Designing a nanobody against an immunity protein 30 domain-containing protein

Target, an immunity protein 30 domain-containing protein: MDSQLVDPYELQLRKALDKVLPDAYESLKTLDQMPIEIGMKVLGVLVNYACESQNITVITLARDAIKKIPLKWLTQYYPEVVNRSIDWADEWQYIRLLEVTREVAPELLKVFIDRGLFSENDEIHETAEYFRSKQS

Starting nanobody, numbered sequentially along the chain: QVQLQESGGGLVQPGGSLRLSCAASGSINSLTFVGWYRQAPGKQREPVAISYSEDLLLYAEPVKGRFTISRDNAQNKVYLQMNSLKPEDTAVYYCWLFKRGEGKESWGQGTQVTVSS

Co-folded model of the target and the binder:
Amino acid sequence: MDSQLVDPYELQLRKALDKVLPDAYESLKTLDQMPIEIGMKVLGVLVNYACESQNITVITLARDAIKKIPLKWLTQYYPEVVNRSIDWADEWQYIRLLEVTREVAPELLKVFIDRGLFSENDEIHETAEYFRSKQS
Amino acid sequence: QVQLQESGGGLVQPGGSLRLSCAASGSINSLTFVGWYRQAPGKQREPVAISYSEDLLLYAEPVKGRFTISRDNAQNKVYLQMNSLKPEDTAVYYCWLFKRGEGKESWGQGTQVTVSS
Repeated sequence: MDSQLVDPYELQLRKALDKVLPDAYESLKTLDQMPIEIGMKVLGVLVNYACESQNITVITLARDAIKKIPLKWLTQYYPEVVNRSIDWADEWQYIRLLEVTREVAPELLKVFIDRGLFSENDEIHETAEYFRSKQS
Repeated sequence: QVQLQESGGGLVQPGGSLRLSCAASGSINSLTFVGWYRQAPGKQREPVAISYSEDLLLYAEPVKGRFTISRDNAQNKVYLQMNSLKPEDTAVYYCWLFKRGEGKESWGQGTQVTVSS
């Protein structure tokens, strides 16, 4: 890090990523060149921050970090990472997932909307229908 | 783009069974989501069963325990076994697949299933 002034929330994200892969934040644009298992763990940290945090700055930083990942690799592995990383019965994590997906991997949005239509959680089902109605 | 062709629809009495088949013109592999949707007259097309992976198969509540999705990647085929059919299962059934990495979906032309006594 060459910057003498680093956002405390960016530092928090970088430290979390470093536990999986040293300097992972700097390697996001070439994540598709890492062992798949390591790349998926790095993405898992980002997804957790984007979907579980209540801090909008951290959520935004995590979303921006995901956008640095090569899109083809992202759309290939994002579904498995998301499936493992979020609580599919928690309506707040589901809403966050749809918002993140629309921003970082919009071609997968329909897939996750339709998955919510299978949910027995009424709030998740209603959220899925809302997003579905906006997909004209 | 992969072309999909369904077969196996028809008229069946309540309690009967049908097996829908879907032939894909291109490769189906472990990176391909496959599924079946249906559309009853005057209603929106809705997902019925989707295989996100060999270990993640999801079914719409009205069909759980009665319908089974499966696939044969070597023959590029997707199946829907439909048991204990009810009049409310009457719809046009569409094969669907989504190729990960490419971010592209494909739809079949649909096959009619009619459940009537």

All structures and binding outcomes here come from computation, not from experiment.

1. G103V raises predicted affinity and becomes the parent sequence, the baseline for further substitutions. Gly103, in the binder's CDR3 loop, only grazes target Glu107, whereas valine rests against both Glu107 and Thr75. The added side chain probably covers surface that glycine leaves exposed.

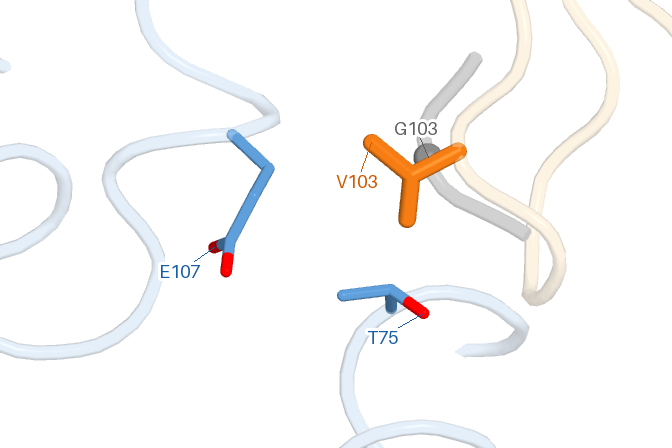
G103V is shown with target Thr75 and Glu107, with the old side chain in gray, the new in orange and target residues in blue. In every panel, a dashed line is a polar contact in that particular model; the text counts only contacts that most of the models share.

2. I50T+Y52D, in CDR2, is strongly disfavored by the calculation. Thr50 keeps isoleucine's contact with target Phe118, but Asp52 finds no stable partner where tyrosine lies against target Val111 and Arg115. A short carboxylate seems a poor replacement for a broad ring, even near an arginine.

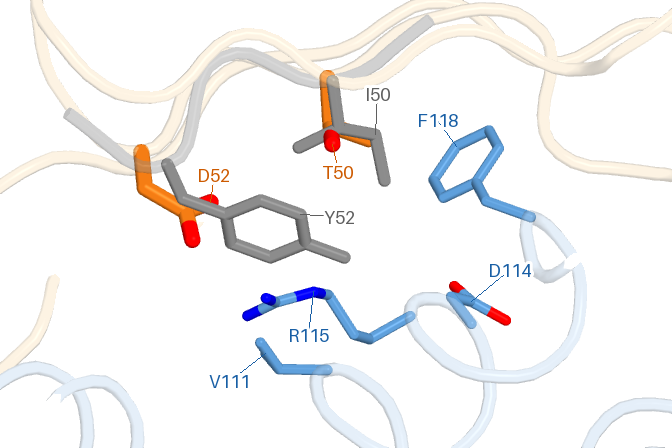
I50T+Y52D is shown with target Val111, Asp114, Arg115 and Phe118.

3. With I50L+Y52D, predicted affinity falls sharply. The complex cannot be modelled reliably, so its contacts are unknown. Asp52, shared with the previous candidate, is the likely cause, although neither candidate separates it from a change at binder position 50.

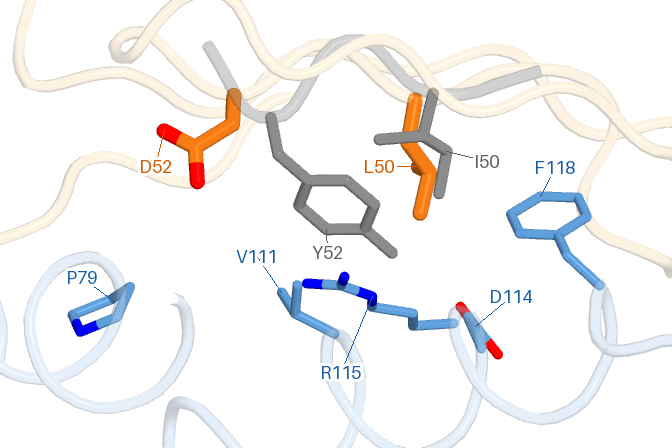
I50L+Y52D appears with target Val111, Arg115 and Phe118.

4. The calculation heavily disfavors L31R+F33Y+Y52F. In CDR1, Arg31 still meets target Gln76, while Tyr33 keeps target Val111 but loses Pro79. Binder Gly101 also loses its backbone hydrogen bond to target Thr75. Phe52 preserves tyrosine's packing, so suspicion falls on the more polar CDR1 side chains.

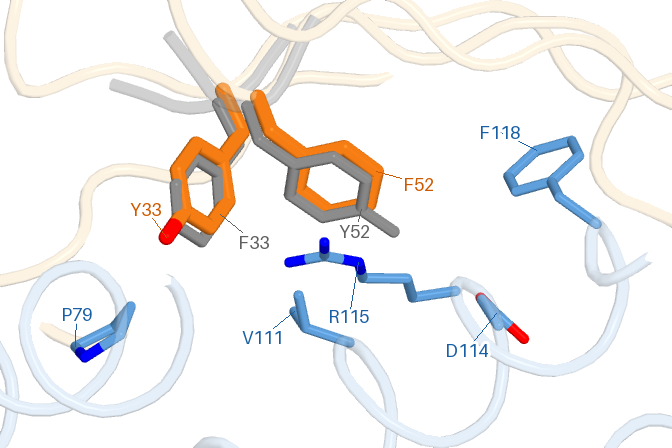
F33Y and Y52F appear with target Pro79, Val111 and Arg115.

5. L31F+R100H brings a large fall in predicted affinity. Phe31 reaches target Tyr77 as well as Gln76. In CDR3, His100 keeps arginine's hydrogen bond to the target backbone at Gln76 and adds one at Thr75. Binder Glu105 stops packing against target Lys110, but the contacts do not readily explain so large a loss.

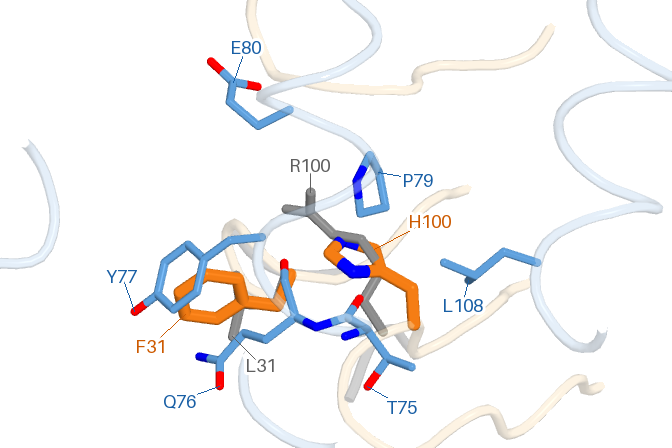
L31F+R100H is drawn with target Thr75, Gln76, Tyr77 and Pro79.

6. Y52F alone leaves predicted affinity about unchanged and is not retained. Either ring sits against target Val111 and Arg115, so the hydroxyl appears dispensable. This strengthens the case against the CDR1 substitutions in candidate 4.

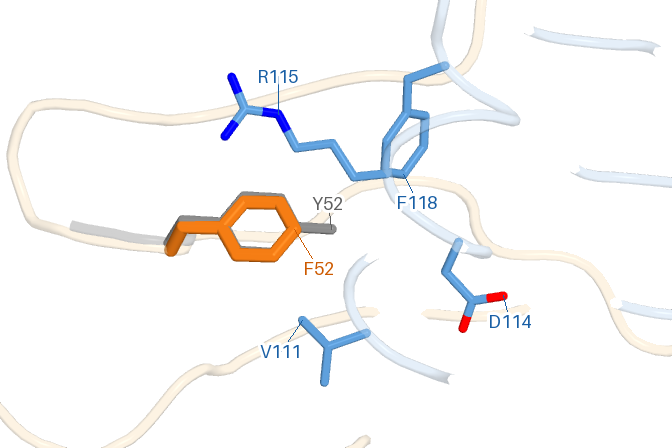
Y52F is drawn with target Val111, Asp114, Arg115 and Phe118.

7. Predicted affinity falls with I50V+F98L+R100G. Val50 still contacts target Phe118, but CDR3 loosens. Leu98 only brushes target Leu108 and Val111, which phenylalanine covers. Gly100 gives up target Pro79 and the hydrogen bond to Gln76, and neighboring Gly101 loses its bond to target Thr75. The loop probably needs larger side chains to reach this helical surface.

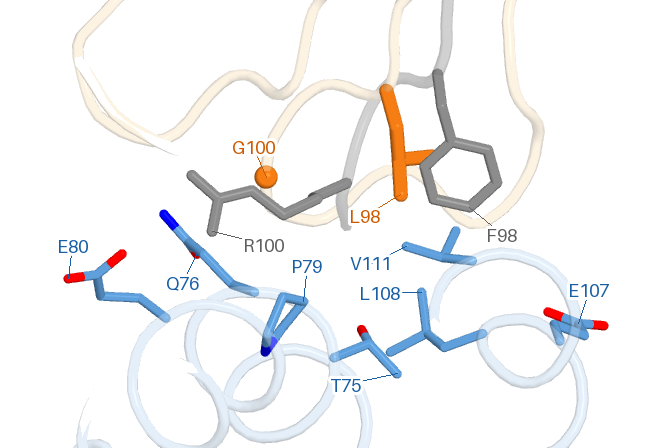
F98L and R100G are shown with target Gln76, Pro79, Leu108 and Val111.

8. Y52F+L58S+W96Y is strongly disfavored by the calculation. In CDR2, Ser58 keeps target Phe118 but loses leucine's contact with Arg115. In CDR3, Tyr96 engages target Lys110 and Val111 more than tryptophan does. Among other shifts, however, framework Tyr37 loses its hydrogen bond to Lys110, and binder Phe98 leaves Val111. Since Y52F alone is neutral, one or both of the other substitutions are probably responsible.

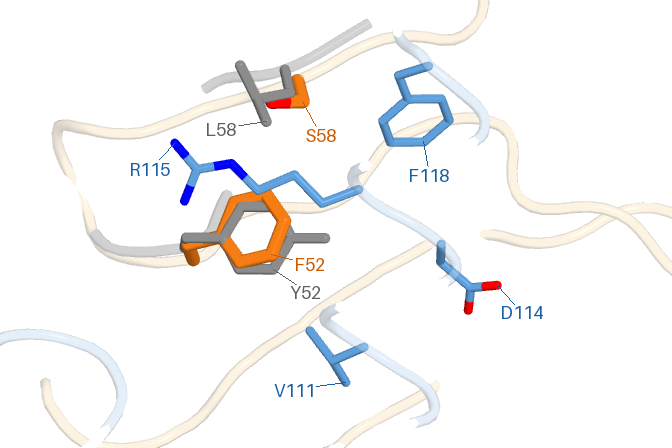
Y52F and L58S are shown with target Val111, Arg115 and Phe118.

9. L31F+Y52F+V103L is favored by the calculation and becomes the parent sequence. Phe31 adds target Tyr77 to its Gln76 contact, Phe52 packs as tyrosine does, and Leu103 extends beyond target Thr75 and Glu107 to Leu71. The extra nonpolar contact apparently outweighs lost packing of binder Phe98 with target Val111 and of binder Glu105 with target Lys110. No single substitution can be credited.

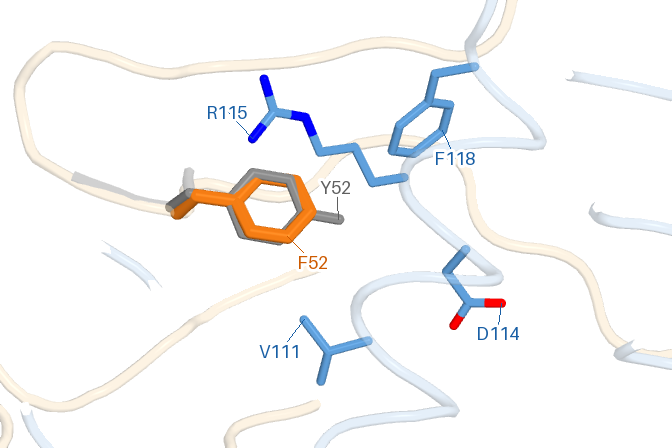
Y52F appears with target Val111, Asp114, Arg115 and Phe118.

10. F52Y+R100Y+L103V lowers predicted affinity. Tyr52 hydrogen-bonds to the target backbone at Val111 and Arg115. Tyr100 lies against target Gln76 and Pro79 but lacks arginine's hydrogen bond, and the shorter Val103 no longer reaches target Leu71. Either loss could contribute.

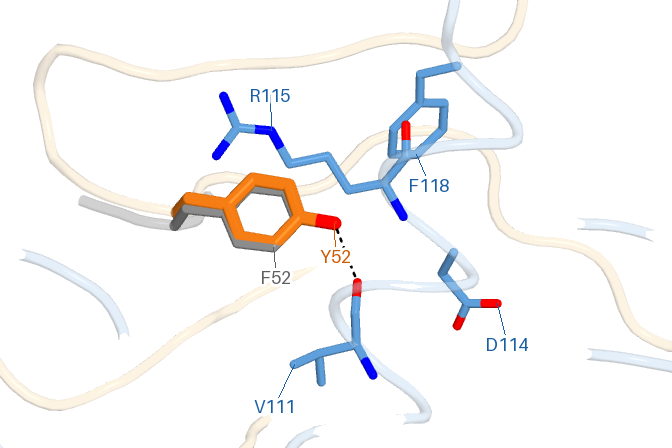
F52Y appears with target Val111, Asp114, Arg115 and Phe118.

11. For L58I+F98H, predicted affinity falls steeply, and no dependable binding geometry emerges. In the parent sequence, Leu58 contacts target Arg115 and Phe118, and Phe98 contacts target Leu108. Altered branching or a more polar ring might disrupt these fits, but there are no new contacts to judge by.

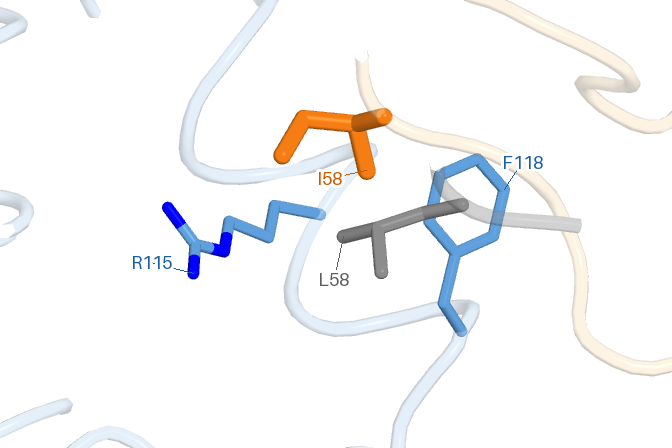
L58I is drawn with target Arg115 and Phe118.

12. The calculation strongly disfavors F31S+F33M. Met33 retains phenylalanine's partners, target Pro79 and Val111, while Ser31 loses target Tyr77 and scarcely reaches Gln76. Removing the large nonpolar side chain at binder position 31 is the more visible explanation, though methionine may contribute.

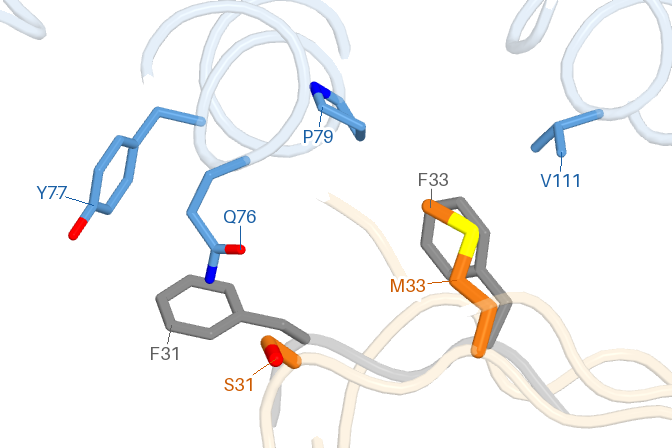
F31S+F33M is drawn with target Gln76, Tyr77, Pro79 and Val111.

13. Predicted affinity rises with F33A+R100Y, which becomes the parent sequence. Ala33 relinquishes target Pro79 and Val111, and Tyr100 covers both, along with Leu108. Binder Phe52, Trp96 and Phe98 gain contacts with target Phe118, Lys110 and Val111, respectively. The costs are the hydrogen bond to target Gln76, the contact with target Leu71, and binder Glu105's salt bridge to Lys110. In candidate 10, with Phe33 present, Tyr100 packs against neither Leu108 nor Val111, so alanine may make room for its ring.

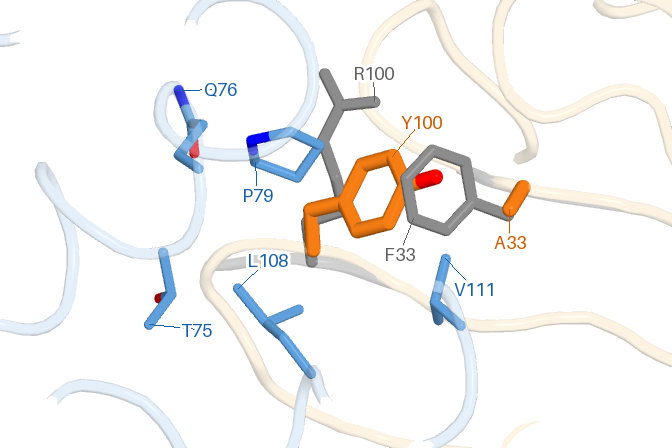
F33A+R100Y is shown with target Gln76, Pro79, Leu108 and Val111.

14. With F52L+F98K, predicted affinity falls a long way. Leu52 keeps target Arg115 but loses Val111 and Phe118. Lys98 trades target Leu108 and Val111 for a salt bridge with Glu107, and binder Tyr100 also leaves Val111. New polar contacts, here and elsewhere, apparently cannot repay the lost hydrophobic packing.

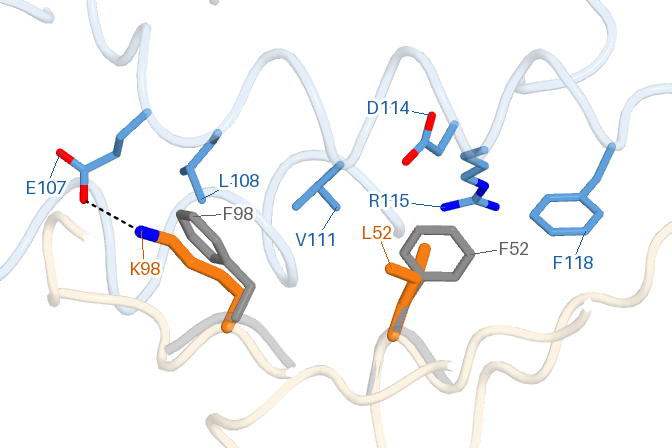
F52L+F98K is shown with target Glu107, Leu108, Val111, Arg115 and Phe118.

15. Y59P+E105D is disfavored by the calculation. Position 59 in CDR2 only skims target Phe118 with either residue, though proline could strain the binder's backbone. In CDR3, the shorter Asp105 loses glutamate's contact with target Lys110, and binder Trp96 loses Lys110 too. Keeping the charge may not be enough without the reach.

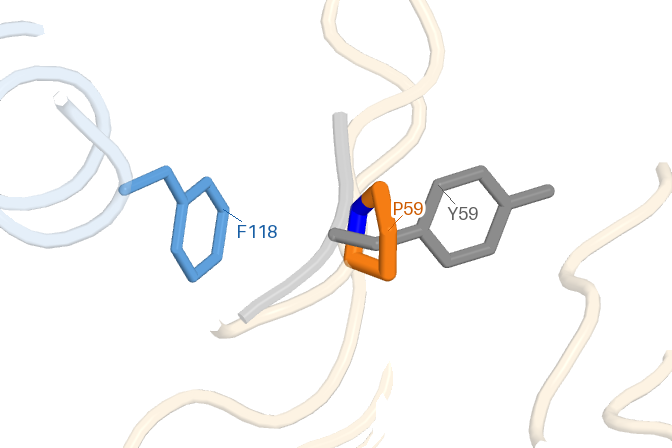
Y59P appears with target Phe118.

16. L56F+F98S sharply lowers predicted affinity and yields no trustworthy model of the complex. In the parent sequence, Leu56 in CDR2 is marginal to target Asn83 and Arg115, whereas Phe98 sits against target Leu108 and Val111. Losing that ring is the likelier cause, although added bulk at binder position 56 cannot be excluded.

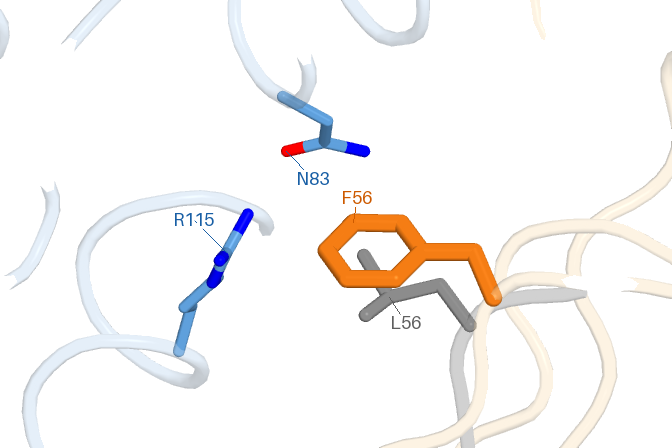
L56F appears with target Asn83 and Arg115.

The best design is candidate 13, which carries L31F+F33A+Y52F+R100Y+G103L relative to the start. Its predicted affinity is far higher than the starting nanobody's, and its interface is modelled with confidence.

Final sequence: QVQLQESGGGLVQPGGSLRLSCAASGSINSFTAVGWYRQAPGKQREPVAISFSEDLLLYAEPVKGRFTISRDNAQNKVYLQMNSLKPEDTAVYYCWLFKYGELKESWGQGTQVTVSS

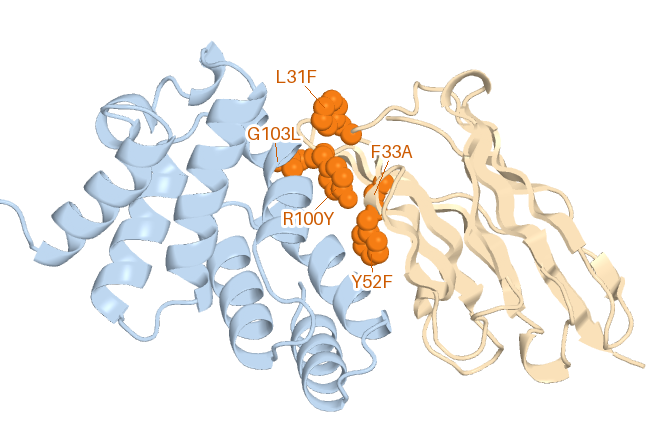
The final complex shows the target in pale blue and the binder in pale orange, with side chains that differ from the start as orange spheres.

The predictions favor a binder that covers the target's helical face at Pro79, Leu108, Val111, Arg115 and Phe118 with aromatic rings. That means phenylalanine or tyrosine at binder position 52, phenylalanine at 98, and tyrosine at 100 when paired with a small alanine at 33. A nonpolar side chain at binder position 103 suits target Thr75 and Glu107, and Phe31, favored as part of a combination, extends the interface to target Tyr77.

The best model also keeps binder Ile50 and Leu58 against target Phe118, and binder Trp96 and Glu105 against target Lys110. Framework Tyr37, Arg45 and Lys64 supply polar contacts, but their importance is untested.

The calculation disfavors candidates that put smaller or charged residues at binder positions 52 and 98, serine at 31 or 58, or aspartate at 105, although each is tested only alongside other substitutions. Above all, the predictions argue against giving up hydrophobic coverage for an extra hydrogen bond or salt bridge.